The target is the C-terminal domain of VPS28 (vacuolar protein sorting-associated protein 28) from Saccharomyces cerevisiae.

Target sequence: FNAKYVAEATGNFITVMDALKLNYNAKDQLHPLLAELLISINRVTRDDFENRSKLIDWIVRINKLSIGDTLTETQIRELLFDLELAYKSFYALLD

Starting nanobody, numbered sequentially along the chain: QVQLVESGGGLVQAGGSLRLSCAASRYISDTDIMAWFRRAPGKEREFVAAISWGDGSLYYADSVKGRFTISRDHAKNTVSLQMNSLRPEDTAVYYCAIFRLYRRGGSYTADGYWGQGTRVTVSA

Predicted structure:
């Protein structure tokens, strides 16, 4: 694995998860963070891993929201849970 | 804008196979994600599989892992979904989609484009 790409992907995971923990819920804030995360993971590995597909699911779900819409508290918790599992699987892949 | 045309749907018995194709009408960027979604009767559209156009990164829904394979062909400007070991619960309209990622104001954004769908019916 490329060490710089791993560092970038790890940083992006932490950035998105921290934003969610701080209750950032706006479409226009979360959508670009998820897109950046997706792209950075793709530089590390082409292989599938557990919960990787949730990144696509959430990008699609958030893309359907109107400008100015926010995610609900339930959606924020669900997204955070999905990202935490995706991060755990990503981390395990690097062993 | 991108036009996506799906093909390869049909009727197949459980345990059988089908191969879906999706042709894009114009240039696909290396950062684009091409995907298959499906909608079963009475259900919401759900993710099936995706591939990054440039580097070939793979994404699969848990329900199709090990049975479905997504692939891309740069020369033909197509993405394909090989569906093996089909089950009645795979019955759905399958949609090809492309998520075009691009930089805007120093951040990435995504636009989604969808095909018209192709019907897959898996009989018991």
């Amino acid at each position: 694995f490329n060490a710089k790409y791993v560092a970038e992907a790890t940083g992006n995971f932490i950035t998105v998860m921290d934003a969610l923990k701080l209750n950032y819920n706006a479409k226009d804030q979360l959508h670009p963070l998820l897109a950046e995360l997706l792209i950075s993971i793709n530089r590390v590995t082409r292989d599938d891993f557990e919960n990787r597909s949730k990144l696509i699911d959430w990008i699609v779900r958030i893309n359907k929201l109107s400008i100015g819409d926010t995610l609900t508290e339930t959606q924020i918790r669900e997204l955070l849970f999905d990202l935490e599992l995706a991060y755990k699987s990503f981390y395990a892949l690097l062993d | 804008q991108v036009q996506l045309v799906e093909s390869g749907g049909g009727l197949v018995q459980a345990g059988g196979s089908l191969r879906l194709s999706c042709a894009a009408s114009r240039y696909i960027s290396d950062t684009d994600i091409m995907a298959w979604f499906r909608r079963a009767p009475g259900k919401e559209r759900e993710f099936v599989a995706a591939i990054s156009w440039g580097d070939g990164s793979l994404y699969y829904a848990d329900s199709v892992k090990g049975r479905f394979t997504i692939s891309r062909d740069h020369a033909k400007n197509t993405v394909s979904l090989q569906m093996n070991s089909l089950r009645p619960e795979d019955t759905a309209v399958y949609y090809c989609a492309i998520f075009r990622l691009y930089r805007r104001g120093g951040s990435y954004t995504a636009d989604g484009y969808w095909g018209q769908g192709t019907r897959v019916t898996v009989s018991a």

All structures here, and all gains and losses in binding, are computed rather than measured.

What happens when the binder takes D55Q, L58H and Y59D in CDR2, plus L101V in CDR3? Asp55 and Leu58 make backbone hydrogen bonds to target Arg46, and Leu101 rests on target Leu38. Tyr59 lies against target Leu38, Arg52, Ser53 and Ile56 and hydrogen-bonds to Asn42.

Result: Predicted affinity is far lower, and the starting design remains the baseline. The binder cannot be placed reliably. Swapping a well-packed ring for a short, charged side chain at 59 is a plausible cause, though no single change is isolated.

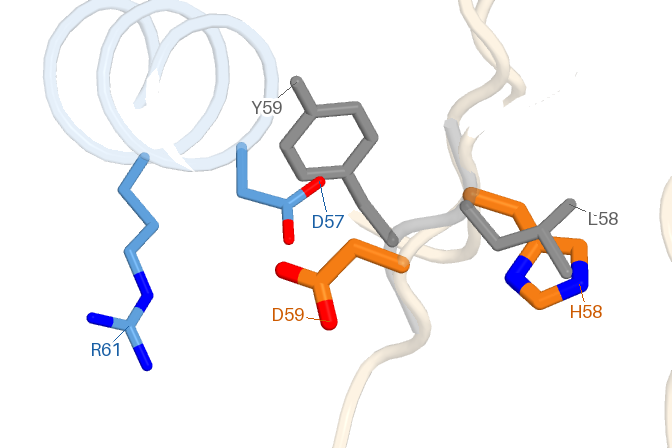
Y59D and L58H near target Asp57 and Arg61, with the old binder laid onto the new pose; old side chains are gray, new ones orange and target residues blue. Dashes in these pictures mark polar contacts in a single prediction; only those that persist from model to model count as bonds in the text.

How does S57N fare? In CDR2, Ser57 touches target Asn42 and hydrogen-bonds to target Arg52.

Result: This design comes out far behind in the prediction and is dropped. No trustworthy binding geometry emerges. Asparagine is polar like serine, so its extra size or its shape may be the difficulty.

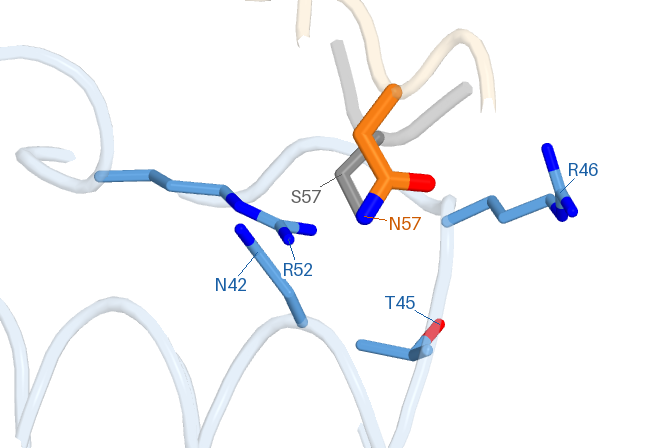
S57N with target Asn42, Thr45, Arg46 and Arg52.

What about S57L, which puts a hydrophobic side chain where serine meets target Asn42 and Arg52?

Result: Predicted affinity is lower, so serine stays. Leu57 contacts target Asn42 and Arg46 but cannot hydrogen-bond to Arg52. The backbone bonds from binder Leu58 to target Arg46 and from binder Tyr60 to target Asp48 also disappear, suggesting that bulk here displaces the neighboring backbone.

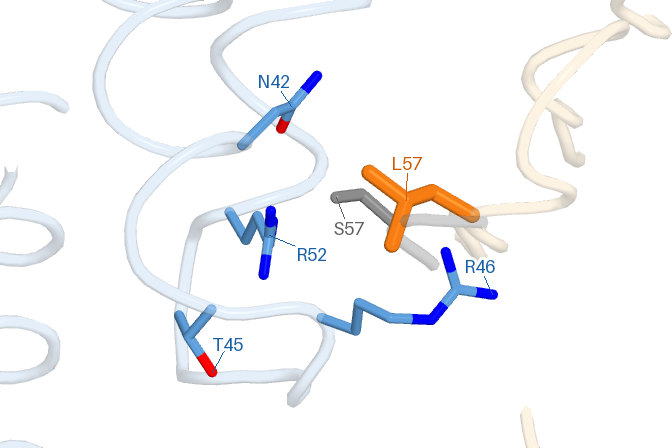
S57L with target Asn42, Thr45, Arg46 and Arg52.

What does A110V do in CDR3, where alanine only grazes target Asn63?

Result: The design comes out ahead in the prediction and becomes the baseline. Val110 reaches target His31 and Ile59. Its two extra methyl groups probably fill space between these helical residues that alanine leaves open.

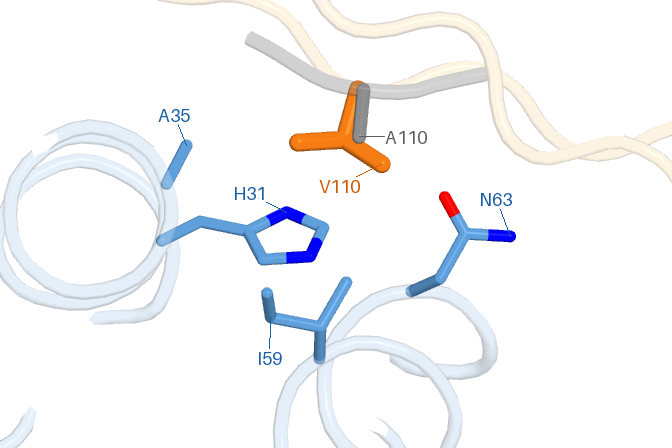
A110V among target His31, Ala35, Ile59 and Asn63.

How do D55R and Y108W perform together? Asp55 has its backbone bond to target Arg46, while Tyr108 in CDR3 lies along a target helix at Ala35, Glu36 and Ile39.

Result: Predicted affinity is about the same, and the baseline holds. Trp108 keeps the helix contacts and adds a hydrogen bond to target Glu36. Arg55 retains the backbone bond and leans on target Arg46, but binder Ile33 and Ser57 lose some packing. Gains and losses may cancel.

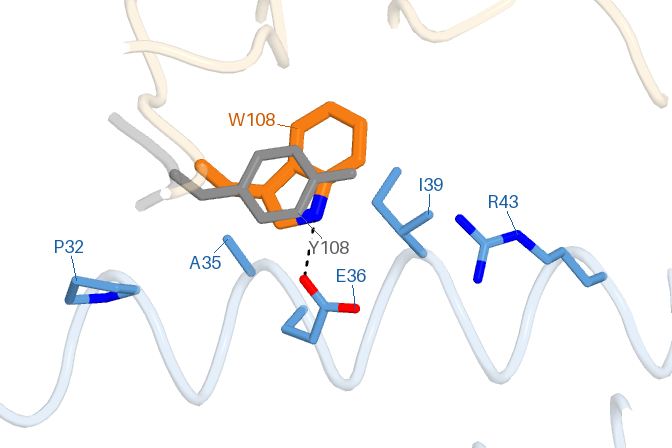
Y108W, from the paired design, with target Pro32, Ala35, Glu36, Ile39 and Arg43.

And Y108W alone, replacing the ring that covers target Ala35, Glu36 and Ile39?

Result: Predicted affinity is slightly higher, and Trp108 joins Val110 in the baseline. The indole covers the same residues and donates a hydrogen bond to target Glu36; either its broader surface or that bond could help. By comparison, D55R seems to carry a small cost, perhaps from placing a positive charge beside target Arg46.

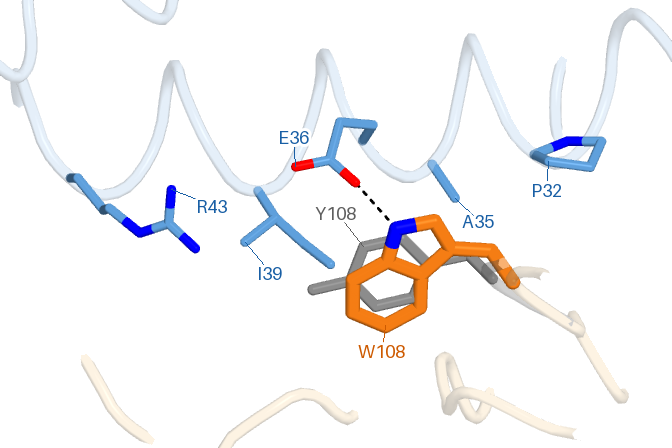
Y108W with target Pro32, Ala35, Glu36, Ile39 and Arg43.

What follows from W108F, given that tryptophan both packs on this helix and bonds to target Glu36?

Result: Phenylalanine comes out behind in the prediction, so tryptophan is kept. Phe108 touches target Pro32, Ala35, Glu36 and Ile39, but its ring has no hydrogen-bond donor. Binder Ile33 also loses target Leu38, and binder Asp55 its bond to Arg46. The site appears to prefer a larger ring with a polar group.

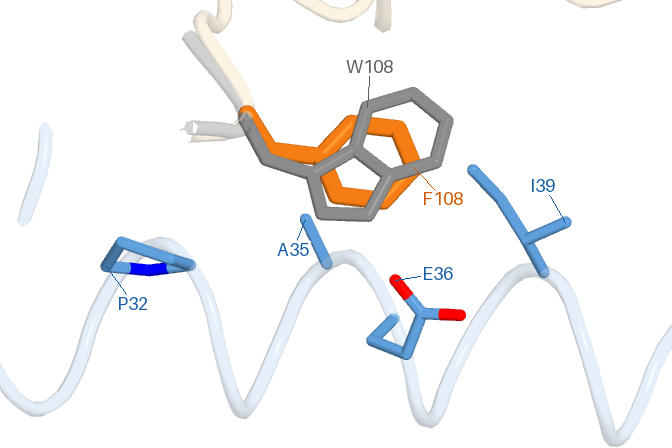
W108F with target Pro32, Ala35, Glu36 and Ile39.

What is the effect of L58Y? Leu58 pairs with target Arg46 through a backbone-to-backbone hydrogen bond.

Result: Predicted affinity is much lower, and leucine stays. Tyr58 preserves that bond, lies against target Arg46, Asp47 and Asp48, and hydrogen-bonds to Asp47. Meanwhile, binder Asp55 loses its bond to this target loop and binder Tyr60 its packing there. These shifts do not readily explain so large a drop.

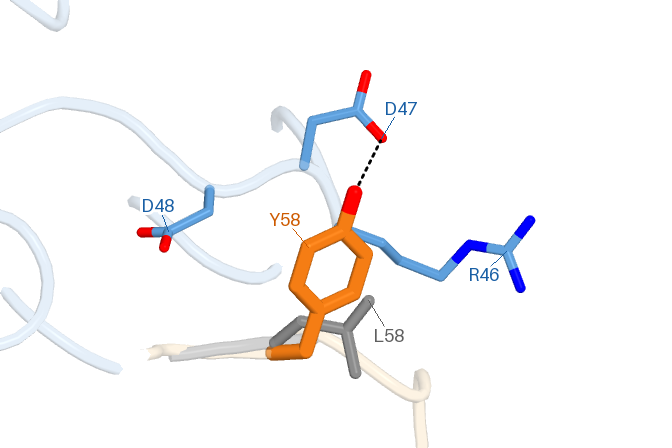
L58Y beside target Arg46, Asp47 and Asp48.

How does L58R compare, bringing a positive charge to the residue paired with target Arg46?

Result: It falls far behind the baseline in the prediction and is set aside. Arg58 makes no lasting contact with the target, and binder Ser57 and Tyr59 lose packing. Repulsion from target Arg46 may contribute, but neutral tyrosine also fares poorly, so leucine may help seat this stretch of CDR2.

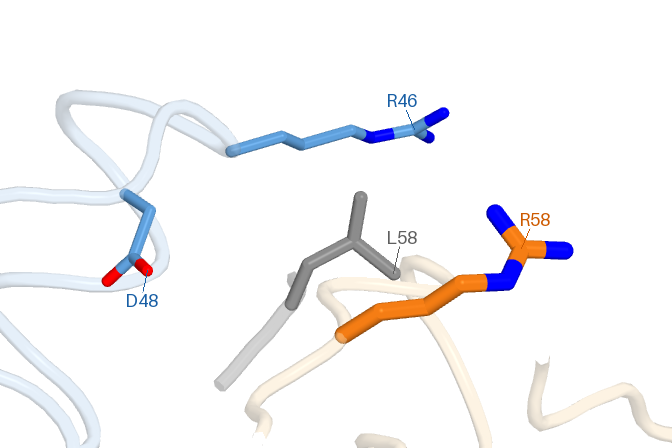
L58R with target Arg46 and Asp48.

What if S57Y puts an aromatic ring in place of the serine, which in this baseline touches target Asn42 and Arg46 and bonds to Arg52?

Result: Predicted affinity is far lower, leaving the baseline as it is. Tyr57 hydrogen-bonds to target Arg52 and to the backbone of Asp47 and Asp48. Yet binder Leu58 and Tyr60 lose their backbone bonds to the target loop, just as with S57L. The new bonds apparently cannot make up for that pairing.

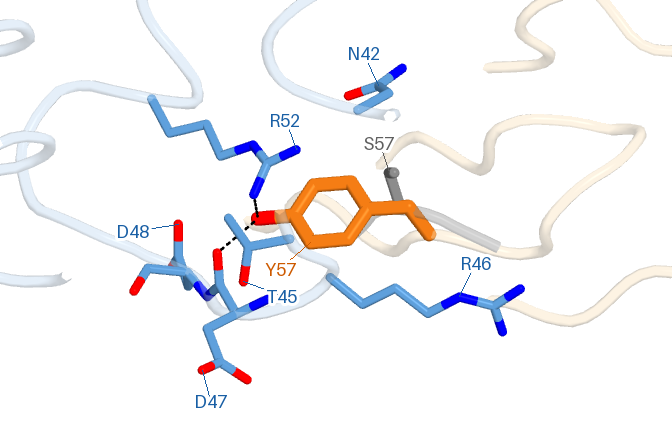
S57Y amid target Asn42, Thr45, Arg46, Asp47, Asp48 and Arg52.

Where does the pair D55G and S57A land? Asp55 bonds to target Arg46 through backbone, whereas Ser57 offers a hydroxyl beside target Arg52, its hydrogen-bond partner.

Result: The pair comes out ahead in the prediction, and both changes are carried forward. Ala57 still nestles against target Asn42 and Arg46, without the Arg52 bond, and Gly55 just brushes Arg46. Smaller residues may let CDR2 settle more easily, though the credit cannot be divided between them.

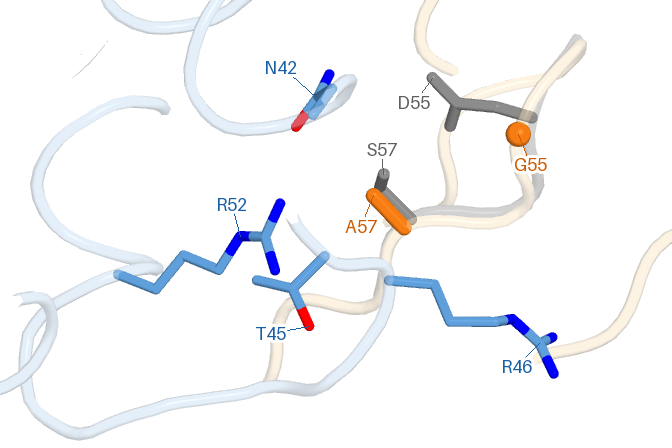
S57A and D55G with target Asn42, Thr45, Arg46 and Arg52.

What do G55D and G112D bring? Gly55 has only a light contact with target Arg46, as does Gly112 in CDR3 with target Asn63.

Result: Predicted affinity is lower, and both glycines remain. Asp55 meets target Asn42 and Asp112 hydrogen-bonds to target Asn63, while binder Tyr60 loses its packing on target Asp48. Giving up glycine's flexibility at 55 could be the cost, but either change might be responsible.

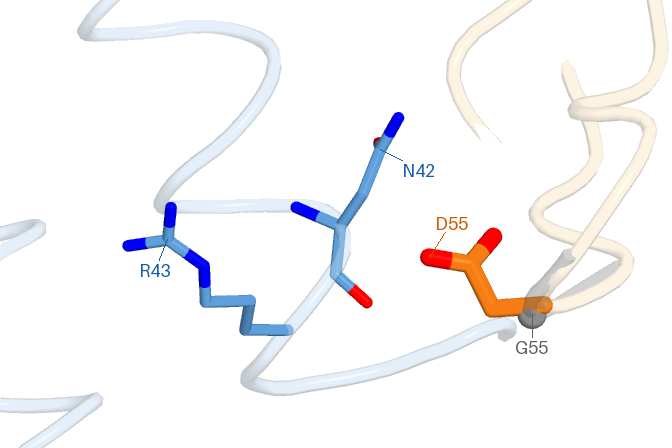
G55D near target Asn42 and Arg43.

How does a design with A57S, L58T, R104G and G112E do? Ala57 sits against target Asn42 and Arg46, and Leu58 pairs with the Arg46 backbone. In CDR3, Arg104 has no consistent partner and Gly112 skims target Asn63.

Result: It comes out far behind in the prediction, and none of the changes is kept. The modelled placement is too uncertain to give contacts. L58T is a suspect, given the other replacements of Leu58, but is not tested alone.

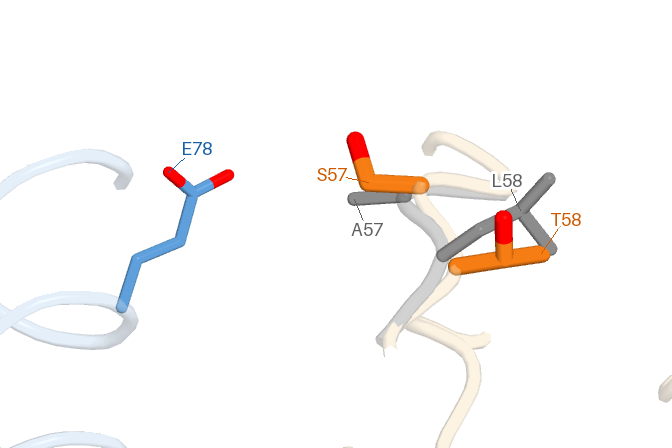
A57S and L58T with target Glu78, the old binder laid onto the new pose.

Does T109Y matter, at a CDR3 position where threonine has no stable contact with the target?

Result: Predicted affinity is essentially unchanged, and the baseline stands. Tyr109 finds no steady partner either. Target Glu36 loses its salt bridge to binder Arg103 and its hydrogen bond to binder Trp108, which suggests that neither is essential.

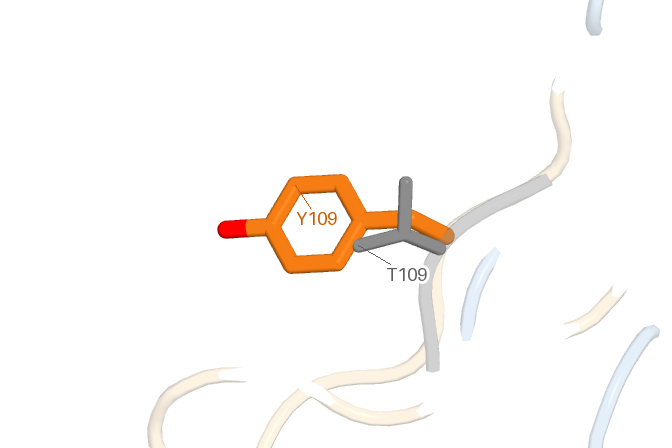
T109Y, with no target residue close enough to draw.

What comes of Y59W? Tyr59 spans target Leu38, Arg52, Ser53 and Ile56 and hydrogen-bonds to Asn42.

Result: With tryptophan, predicted affinity is much lower, so tyrosine is retained. Trp59 lies on target Asp48, Arg52 and Ser53, giving up Leu38, Ile56 and the Asn42 bond. Binder Ala57 and Tyr60 lose contacts too. Tyrosine's shape and hydroxyl probably fit this site in a way the wider indole cannot.

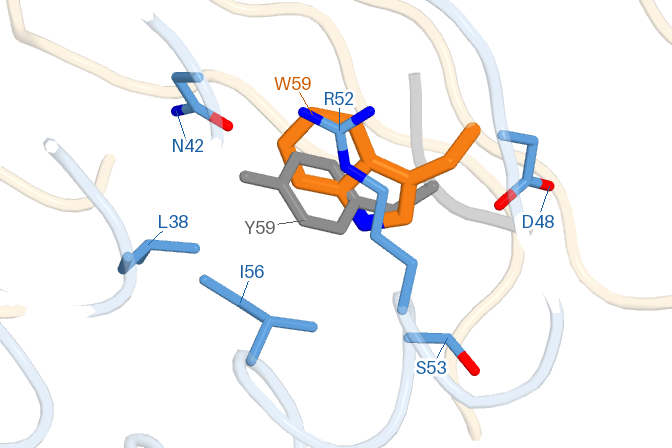
Y59W among target Leu38, Asn42, Asp48, Arg52, Ser53 and Ile56.

What happens with I33V, F99L, T109Y and G112D combined? Ile33 in CDR1 contacts target Leu38, and Phe99 in CDR3 contacts target Val60. Thr109 has no regular partner, and Gly112 only grazes target Asn63.

Result: Predicted affinity is higher, and all four changes enter the baseline. Leu99 packs against target Ile56, and Tyr109 now against target His31 and Pro32. Val33 and Asp112 make only glancing contacts, while binder Val110 gains a backbone bond to target His31. The smaller residues at 33 and 99 may let CDR3 reseat, which would explain why Tyr109 engages here but not alone. No single change can be credited.

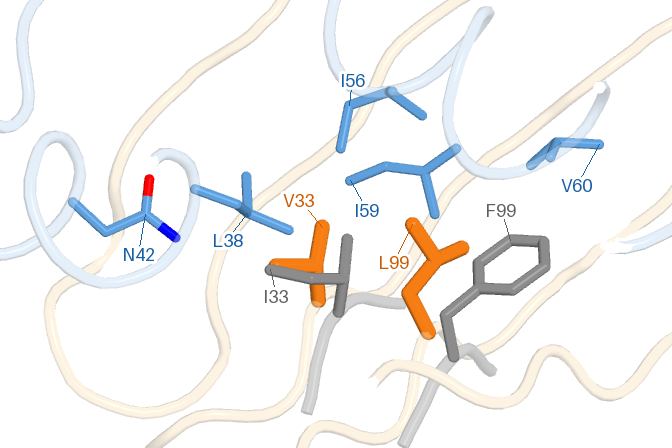
I33V and F99L with target Leu38, Asn42, Ile56, Ile59 and Val60.

This design is the best overall and comes out far ahead of the start in the prediction. It carries I33V, D55G, S57A, F99L, Y108W, T109Y, A110V and G112D.

Final sequence: QVQLVESGGGLVQAGGSLRLSCAASRYISDTDVMAWFRRAPGKEREFVAAISWGGGALYYADSVKGRFTISRDHAKNTVSLQMNSLRPEDTAVYYCAILRLYRRGGSWYVDDYWGQGTRVTVSA

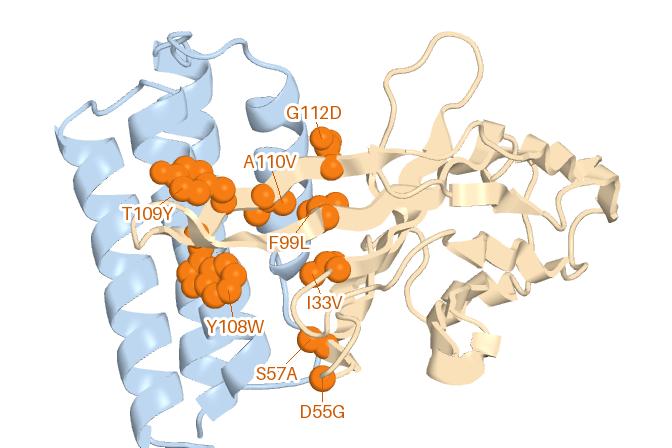
The whole final complex, with the target pale blue, the binder pale orange and side chains that differ from the start as orange spheres.

The predictions favor a binder whose CDR2 region pairs its backbone with the target loop at Arg46 and Asp48. That goes with small residues at binder positions 55 and 57, leucine at 58, and tyrosine at 59 to reach target Leu38, Asn42 and Ile56.

On the target's helices, they favor tryptophan at binder position 108, over target Ala35, Glu36 and Ile39, and a compact hydrophobic residue such as valine at 110, near target Ile59. Binder Leu99 and Tyr109 add packing, but are supported only as a group with Val33 and Asp112. Framework Phe37, Phe47 and Trp114, never varied here, cover the target patch around Ile56 and Val60.

The predictions disfavor anything tried that is larger than serine at 57, tyrosine or arginine at 58, tryptophan at 59 and phenylalanine at 108. Extra side-chain hydrogen bonds to the target loop are a poor guide, since the tyrosines that add them at 57 and 58 both lower predicted affinity sharply.